# Antibody mutations against the Der KH-like domain

The target is the KH-like domain of the GTPase Der from *Roseobacter denitrificans*.

Target sequence: RRVTTAQLNRWLAGMLEAHPPPAPQGKRIKLRYMTQAKTRPPGFVVMCSHPDKVPDSYNRYLVNGLRLDFDMPGTPIRLWMRGQNDA

Starting antibody Fv, numbered sequentially along each chain: VH: EVQLVQSGAEVKKPGASVKVSCKASGYTFRFFSIHWVRQAPGQGLEWIGGILLLHNLIKYRQKFQGRVTMTADTSTSTVYMELSSLRSEDTAVYYCARTDYGLQDGELIIYTDVWGQGTLVTVSS VL: DVQVTQSPSSLSASVGDRVTITCRSSQSVSDGDGESHFSWYLHKPGKAPQLLIYEISNRFSGVPDRFSGSGSGTDFTLTISSLQPEDFATYYCMQRHDMRGTFGQGTKVEIK

Predicted structure:
């Protein structure tokens, strides 16, 4: 139910190789690291360079991957994109 | 010890299929990808395809699309590559290789560090 | 698919020589919205390939410091500063983009 930060970030790196985020107007969206913030329901935070530019389709890609790869079928999963300046 | 151990040599006729196995040990199988690479006699290395084991994401080189199938069995930590409609030019040594991943300050780090011993597939009439 | 051109296809050298091998990739990488990842391998007959350099310039664990990699954009170089007897082999670069790999044609380094 809880996924370690190390497992999440190895997983995220593989997801980035398989399908990198788009680079709108030549600006690369960098996903810096990921953590699990909550367990009931599972909730995850991704720290990234341009949280407002991450497409909904990419969010769904990551949520579907979490559900499949960490055995959470039918589980509501929350995913937040946060910037480095979000205090 | 991290190891990839492949199935033994195969001799096939044109038009047949071959299925090569790659059994992993010594590491947590599902967090890595497995890629297949071949070398025909007198030729260089040629990437065939890869499988990212966590969610069964599979990519093939276009030249092999429709003839190659990669599958994994997590219970035995084994990846399979099946190549169909074999031709004499498919005669080669086939390698499986493990790719590890890292993420360093937003930069993706990829390295293919462990290789199987190779499987000779000979296609002759 | 990405194309990678490696040169030279073969070379003859003596122990102690400095050896330089180059690869150039095609220009299609940025259209995939991903990063390219570039690596170098050593391959001897009857053995599996061995990783030398990953991510352009990082030596893999156990690789001697006479091996160095450099490059940017589409142009990449492997340098062996002082060739040793165990270095006579075929060398390959490989570009990885969107999970797909493309090897250069290979460079056979032979004893002069």
């Amino acid at each position: 139910r809880r996924v370690t930060t190390a497992q999440l970030n190895r997983w995220l790196a593989g997801m980035l190789e398989a399908h990198p985020p788009p680079a709108p107007q030549g600006k690369r969206i960098k996903l810096r690291y990921m953590t699990q913030a909550k367990t009931r329901p599972p909730g995850f935070v991704v720290m990234c360079s341009h949280p407002d530019k991450v497409p909904d389709s990419y969010n769904r890609y990551l949520v579907n991957g979490l559900r499949l790869d960490f055995d959470m079928p039918g589980t509501p999963i929350r995913l937040w994109m946060r910037g480095q300046n979000d205090a | 010890e991290v190891q990839l151990v492949q199935s033994g040599a195969e001799v096939k006729k044109p038009g047949a299929s071959v299925k090569v196995s790659c059994k992993a040990s010594g590491y947590t199988f599902r967090f890595f990808s497995i890629h297949w690479v071949r070398q025909a006699p007198g030729q260089g290395l040629e990437w065939i395809g890869g499988i990212l084991l966590l969610h069964n994401l599979i990519k093939y080189r276009q030249k092999f699309q429709g003839r190659v199938t990669m599958t994994a069995d997590t219970s035995t930590s084994t990846v399979y590559m099946e190549l169909s409609s074999l031709r004499s030019e498919d005669t080669a040594v086939y390698y499986c290789a493990r790719t590890d991943y890292g993420l360093q300050d937003g930069e993706l780090i990829i390295y293919t560090d462990v290789w199987g011993q190779g499987t000779l597939v000979t296609v002759s009439s | 698919d990405v194309q990678v051109t490696q040169s030279p296809s073969s070379l003859s050298a003596s122990v102690g020589d400095r050896v330089t091998i180059t690869c150039r990739s095609s220009q299609s990488v940025s259209d995939g919205d991903g990063e390219s990842h570039f690596s170098w391998y050593l391959h001897k007959p009857g053995k599996a390939p061995q990783l030398l350099i990953y991510e352009i310039s990082n030596r893999f664990s156990g690789v001697p410091d006479r091996f160095s990699g450099s490059g940017s954009g589409t142009d990449f170089t492997l340098t062996i500063s002082s060739l040793q007897p165990e270095d006579f082999a075929t060398y390959y670069c490989m570009q990885r983009h969107d999970m797909r790999g493309t090897f250069g044609q290979g460079t056979k380094v032979e004893i002069k």

All structures and binding effects here are computed predictions, not experimental measurements.

## Mutant 1

Heavy-chain Arg30 hydrogen-bonds to the backbone of target Asp69, heavy-chain Phe32 grazes target Arg10, and light-chain Asp98 skims target Glu17 through Pro20. Will heavy-chain Arg30 to Ile and Phe32 to Trp, with light-chain Asp98 to Pro, worsen predicted binding?

Yes, it is predicted to bind worse than its parent, the starting design, which is kept. No reliable pose emerges, but isoleucine cannot supply arginine's hydrogen bond, and proline may distort its loop.

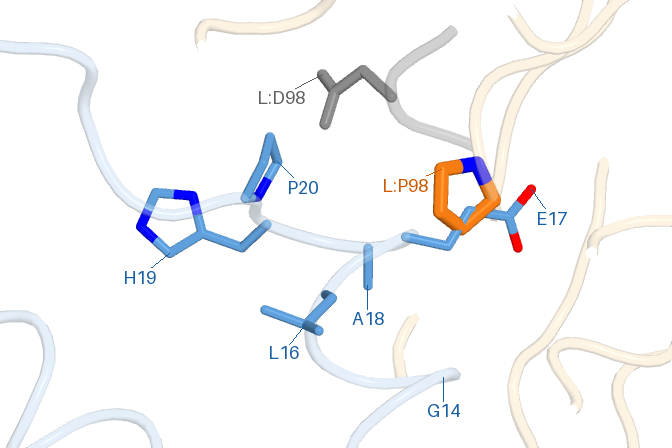
Light-chain Asp98 to Pro, overlaid on the parent's pose near target Glu17 through Pro20, with the old side chain gray, the new orange and target residues blue. The close-ups each come from a single predicted structure, whose polar contacts are dashed; the discussion ignores those that don't recur across predictions.

## Mutant 2

Heavy-chain His55 contacts target Met15, Leu68 and Asp69. Heavy-chain Tyr101 covers target Ala13 and Gly14 and hydrogen-bonds to Glu17, while heavy-chain Asp105 pairs with target Arg32. True or false: His55 to Asn, Tyr101 to Asp and Asp105 to Ser would boost predicted affinity?

False; predicted affinity falls sharply, and the parent stays. The new contacts are uncertain. Aspartate probably suits the helix poorly, replacing a broad ring with negative charge near target Glu17, and serine cannot form a salt bridge.

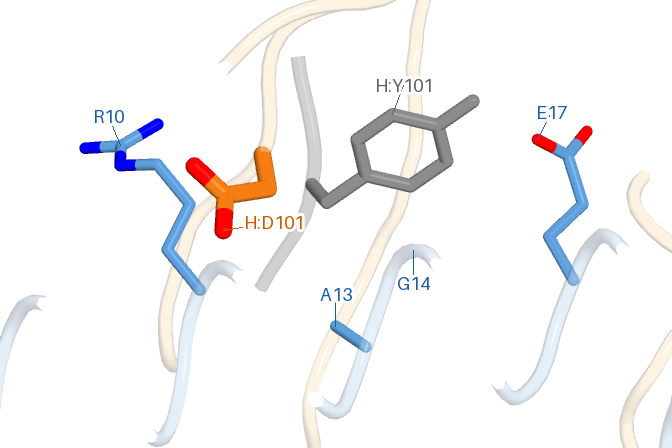
Heavy-chain Tyr101 to Asp, overlaid on the parent's pose near target Arg10, Ala13, Gly14 and Glu17.

## Mutant 3

Heavy-chain Phe32 to Gln, Tyr101 to Trp and Asp105 to Lys alter residues that meet target Arg10, the helix around Gly14, and Arg32, respectively. Which bin fits: stronger binder, weaker binder or no change?

A weaker binder is predicted, so the parent remains. The pose is unresolved, though lysine could repel target Arg32, which aspartate attracts.

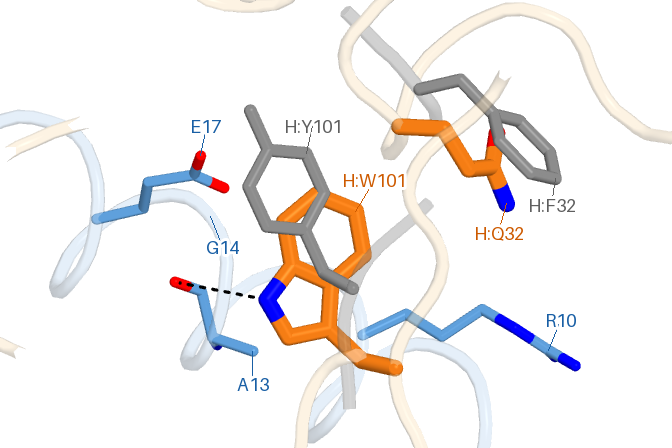
Heavy-chain Tyr101 to Trp and Phe32 to Gln, with target Arg10, Ala13, Gly14 and Glu17.

## Mutant 4

Heavy-chain Leu54 rests against target Trp11 and Asp69, while heavy-chain Tyr101 and Ile110 both touch target Glu17. Is a mutant with Leu54 to His, Tyr101 to Arg and Ile110 to His going to bind worse?

Yes, modelled binding is worse, and the parent is retained. No dependable structure shows why. Three more polar side chains may sacrifice packing that any attraction between arginine and target Glu17 cannot repay.

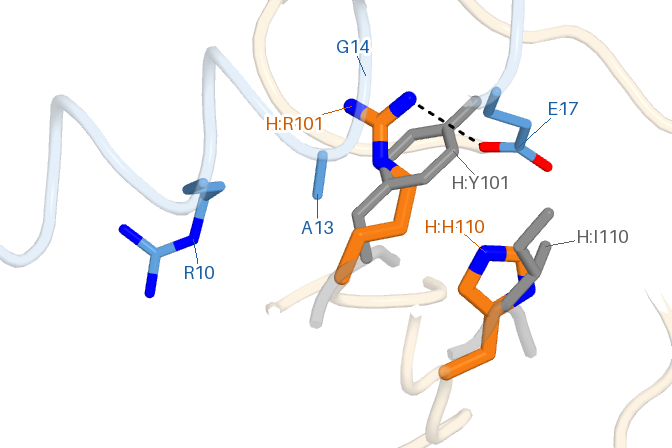
Heavy-chain Tyr101 to Arg and Ile110 to His, with target Arg10, Ala13, Gly14 and Glu17.

## Mutant 5

Heavy-chain Leu52 covers target Gly14, heavy-chain Gly102 brushes target Ala13, and light-chain Glu35 pairs with target Arg28. True or false: heavy-chain Leu52 to Asp and Gly102 to Leu, with light-chain Glu35 to Asp, would raise predicted affinity?

False; computed affinity drops steeply, leaving the parent in place. Without a trustworthy pose, the possible causes include a buried charge at 52, crowding at 102 and shorter reach at 35.

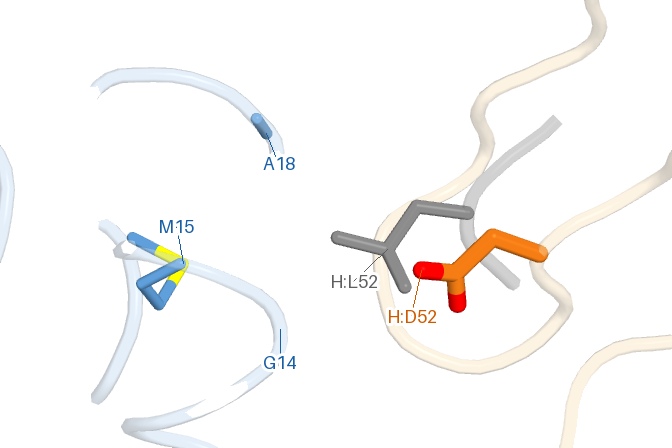
Heavy-chain Leu52 to Asp, with target Gly14, Met15 and Ala18.

## Mutant 6

Heavy-chain Leu108 lies against target Ala13, Leu16 and Glu17, while heavy-chain Phe32 grazes target Arg10 and heavy-chain Leu52 covers target Gly14. Where do Phe32 to Glu, Leu52 to Ile and Leu108 to Asp together belong: stronger, weaker or unchanged?

Weaker, by prediction, so the parent continues. The binding geometry is unclear, but aspartate at 108 would plausibly lose hydrophobic contact and repel target Glu17.

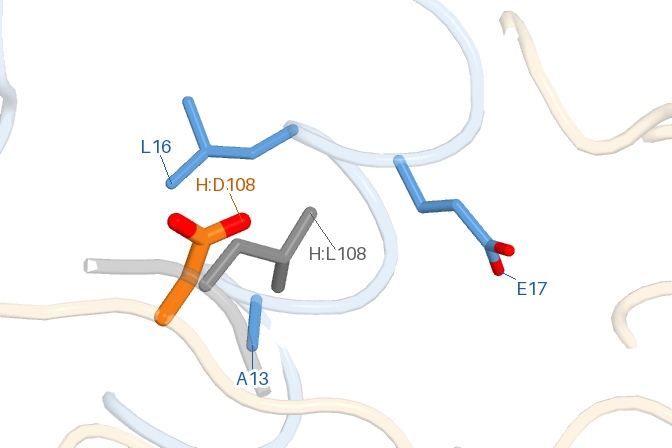
Heavy-chain Leu108 to Asp, with target Ala13, Leu16 and Glu17.

## Mutant 7

Heavy-chain Leu54 touches target Trp11 and Asp69, heavy-chain Tyr101 lies along the target helix, and light-chain Gly32 makes no lasting contact. Will heavy-chain Leu54 to Pro and Tyr101 to Asp, with light-chain Gly32 to Arg, worsen predicted binding?

Yes, predicted binding is far worse, and the parent stands. The model cannot place this mutant reliably. Both mutants carrying Asp101 fare very poorly, which casts suspicion on it, although neither isolates it.

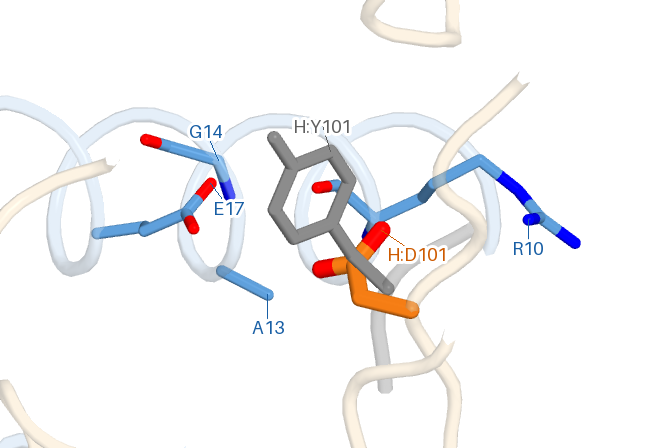
Heavy-chain Tyr101 to Asp, superimposed on the parent's pose beside target Arg10, Ala13, Gly14 and Glu17.

## Mutant 8

Light-chain Arg96 forms a salt bridge with target Glu17, which heavy-chain Leu108 also touches; heavy-chain Leu54 meets target Trp11 and Asp69. True or false: heavy-chain Leu54 to His and Leu108 to Asp, with light-chain Arg96 to Leu, would improve predicted affinity?

False; expected affinity is much lower, and the parent is kept. No pose is convincing, but removing a positive partner of target Glu17 while adding an acid nearby is probably costly.

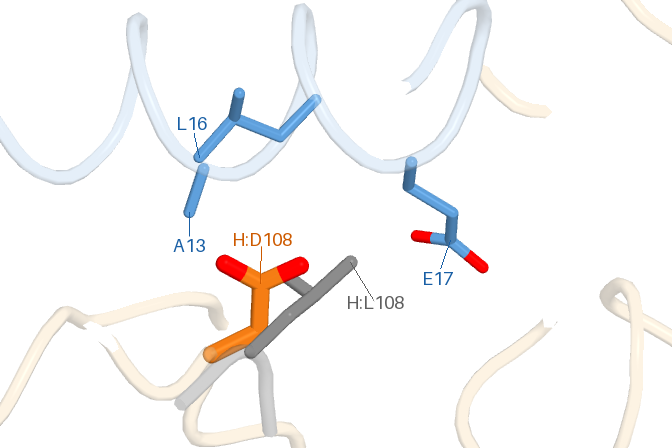
Heavy-chain Leu108 to Asp beside target Ala13, Leu16 and Glu17.

## Mutant 9

Heavy-chain Leu54 to Lys alters a contact with target Trp11 and Asp69, and light-chain Asp33 to Tyr replaces a residue skimming target Pro20 and Ala23. Is this a stronger binder, a weaker binder or no change?

A stronger binder is predicted, and it becomes the parent. Heavy-chain Lys54 touches target Leu68 and forms a salt bridge with Asp71. Light-chain Tyr33 settles against target Leu16, Pro21 and Lys30. The charge pair, the ring's added packing or both could explain the gain.

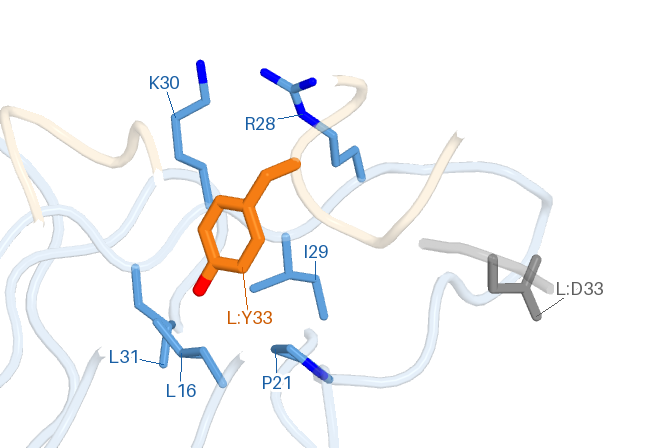
Light-chain Asp33 to Tyr near target Leu16, Pro21 and Lys30, with the old binder overlaid on the new pose.

## Mutant 10

Heavy-chain Lys59 now only brushes target Ala18, while light-chain Tyr33 contacts target Leu16, Pro21 and Lys30. Will heavy-chain Lys59 to Tyr with light-chain Tyr33 to Arg make predicted binding worse?

Yes, far worse in the model, so mutant 9 remains the parent. Neither new residue holds a steady contact, and the pose shifts. Arginine may be unwelcome on a partly hydrophobic patch bordered by target Lys30, though the heavy-chain mutation could contribute.

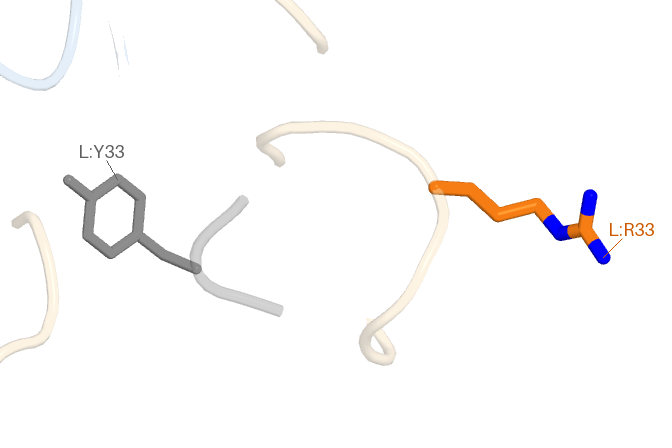
Light-chain Tyr33 to Arg, with the old binder overlaid on the new pose and no target residue close enough to draw.

## Mutant 11

Heavy-chain Phe32 grazes target Arg10, and light-chain Arg96 pairs with target Glu17. Heavy-chain His55 touches target Met15, Gly65 and Leu68 and hydrogen-bonds to Asp69. True or false: heavy-chain Phe32 to Tyr and His55 to Arg, with light-chain Arg96 to Tyr, would boost predicted affinity?

False; predicted affinity goes down, and the parent stays. The new Tyr32 and Tyr96 hydrogen-bond to target Arg10 and Glu17, respectively, and heavy-chain Arg55 pairs with target Asp69. However, heavy-chain Arg30, Phe31 and Leu52 lose contacts with target Asp71, Trp11 and Met15, perhaps outweighing those bonds.

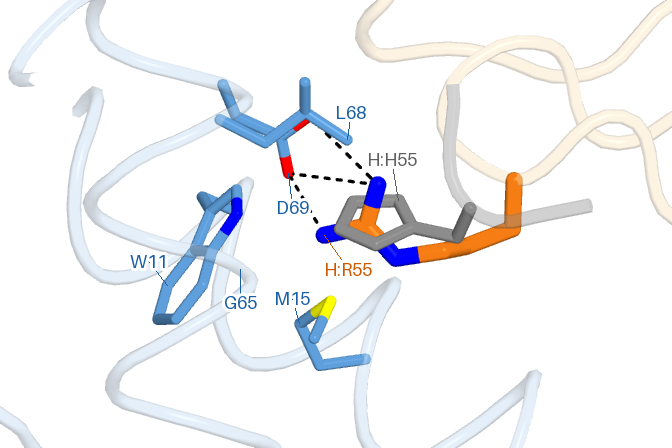
Heavy-chain His55 to Arg, with target Trp11, Met15, Gly65, Leu68 and Asp69.

## Mutant 12

Heavy-chain Lys54 meets target Leu68 and Asp71, heavy-chain His55 bonds to target Asp69, and light-chain Arg96 pairs with target Glu17. Which bin takes heavy-chain Lys54 to Leu and His55 to Arg, with light-chain Arg96 to Tyr: stronger, weaker or unchanged?

Stronger, by prediction, making this the parent. The restored Leu54 nestles against target Trp11, Gly14 and Met15. Heavy-chain Arg55 and Arg30 both form salt bridges with target Asp69, and light-chain Tyr96 hydrogen-bonds to target Glu17. Comparison with mutant 11 suggests that Arg55 prefers a hydrophobic neighbor to another positive charge, but the two also differ at heavy-chain position 32.

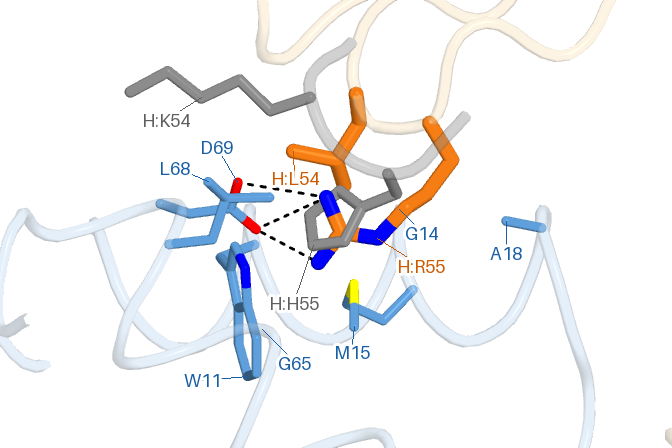
Heavy-chain His55 to Arg and Lys54 to Leu, with target Trp11, Gly14, Met15, Ala18 and Asp69.

## Mutant 13

In this parent, light-chain Glu35 and Ile56 make no persistent target contact, and light-chain Asp98 just reaches target Glu17. Is a mutant with Glu35 to Asn, Ile56 to Val and Asp98 to Gly going to bind worse?

No, it is expected to bind about equally, and the parent is retained. The new Asn35 and Gly98 only graze target Arg28 and Glu17, respectively, and Val56 has no stable contact. These positions probably contribute little here.

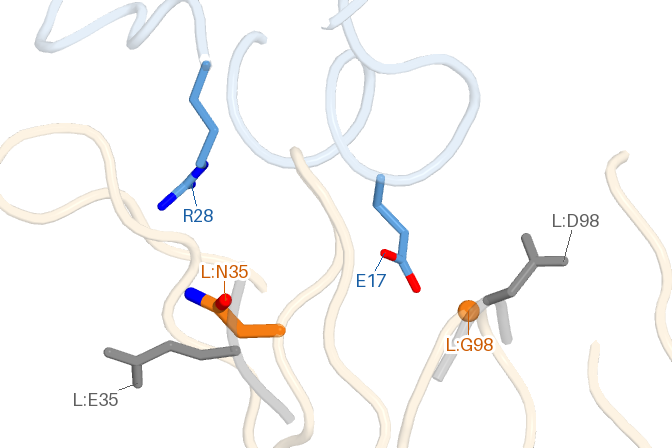
Light-chain Asp98 to Gly and Glu35 to Asn, with target Glu17 and Arg28.

## Mutant 14

Heavy-chain Arg30 pairs with target Asp69, and heavy-chain Leu108 rests on target Ala13, Leu16 and Glu17. True or false: Arg30 to Lys with Leu108 to Phe would raise predicted affinity?

False; computed affinity stays about level, and mutant 12 remains the parent. The lysine hydrogen-bonds to the backbone of target Asp69, while the phenylalanine spreads across target Asn9, Leu12, Ala13, Leu16 and Arg32. Broader packing may offset the loss of salt bridges to target Asp69 and Arg28.

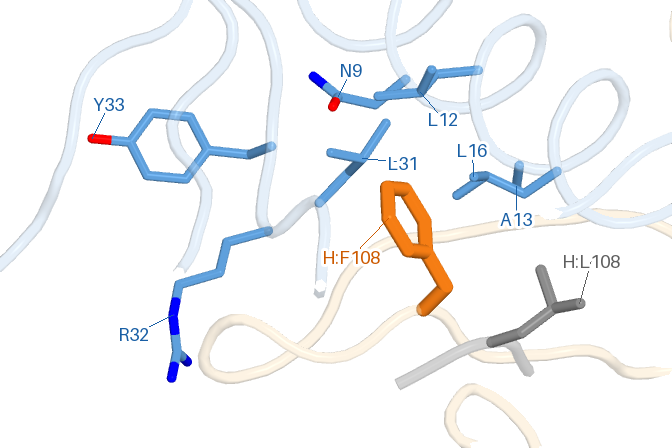
Heavy-chain Leu108 to Phe, with target Asn9, Leu12, Ala13, Leu16 and Arg32.

## Mutant 15

Heavy-chain Phe32 leans on target Arg10, heavy-chain Gly106 skims target Arg28 and Lys30 through Arg32, and light-chain Met99 contacts target Glu17. How would you sort heavy-chain Phe32 to Tyr and Gly106 to Trp, with light-chain Met99 to Arg: stronger, weaker or unchanged?

A stronger binder is predicted, and all three mutations are kept. Heavy-chain Tyr32 adds a hydrogen bond to target Arg10, heavy-chain Trp106 lies against target Tyr33, and light-chain Arg99 hydrogen-bonds to the backbone of target Glu17. Aromatic contact with the target's strand plausibly helps, but no mutation is isolated, and Tyr32 also appears in the less favorable mutant 11.

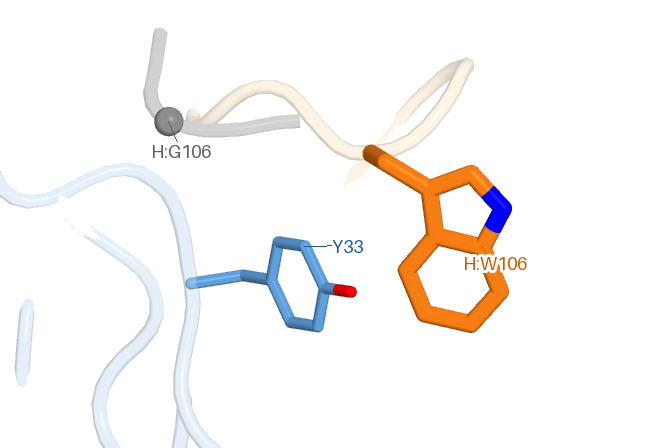
Heavy-chain Gly106 to Trp beside target Tyr33, with the old binder overlaid on the new pose.

## What the predictions favor

Mutant 15 is the best overall, predicted to bind far better than the start. It carries heavy-chain Tyr32, Arg55 and Trp106 and light-chain Tyr33, Tyr96 and Arg99.

Final sequence: VH: EVQLVQSGAEVKKPGASVKVSCKASGYTFRFYSIHWVRQAPGQGLEWIGGILLLRNLIKYRQKFQGRVTMTADTSTSTVYMELSSLRSEDTAVYYCARTDYGLQDWELIIYTDVWGQGTLVTVSS VL: DVQVTQSPSSLSASVGDRVTITCRSSQSVSDGYGESHFSWYLHKPGKAPQLLIYEISNRFSGVPDRFSGSGSGTDFTLTISSLQPEDFATYYCMQYHDRRGTFGQGTKVEIK

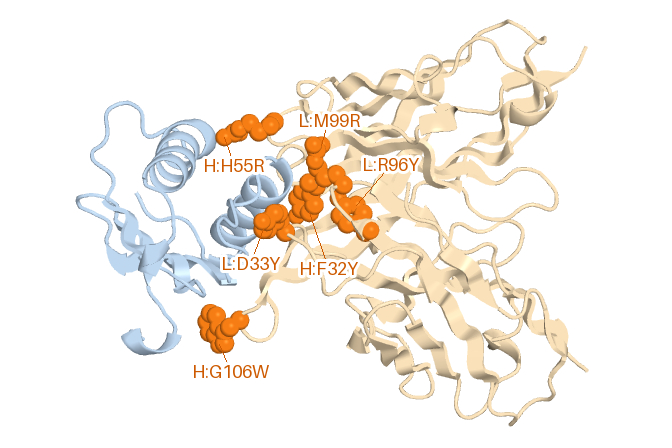
The whole final complex, with the target pale blue, the binder pale orange and side chains that differ from the start as orange spheres.

The predictions favor hydrophobic and aromatic cover for the target helix from Asn9 to Ala18, supplied by heavy-chain Leu52, Leu54, Tyr101, Leu103 and Leu108, with heavy-chain Trp106 extending onto target Tyr33. Tyrosine also appears preferable to arginine at light-chain position 33, although its contacts are not evident in the final model.

The target's charged residues are best met by complementary partners. Target Asp69 takes heavy-chain Arg30 and Arg55, and target Arg10 takes heavy-chain Asp100 and Tyr32. Target Glu17 accepts hydrogen bonds from heavy-chain Tyr101 and light-chain Tyr96 and Arg99. Heavy-chain Glu107 and light-chain Glu35 face the target's basic stretch of Arg28, Lys30 and Arg32.

The predictions argue against aspartate at heavy-chain positions 52, 101 and 108, and possibly against adjacent positive charges at 54 and 55. Because every mutant combines mutations, each of these preferences remains an inference.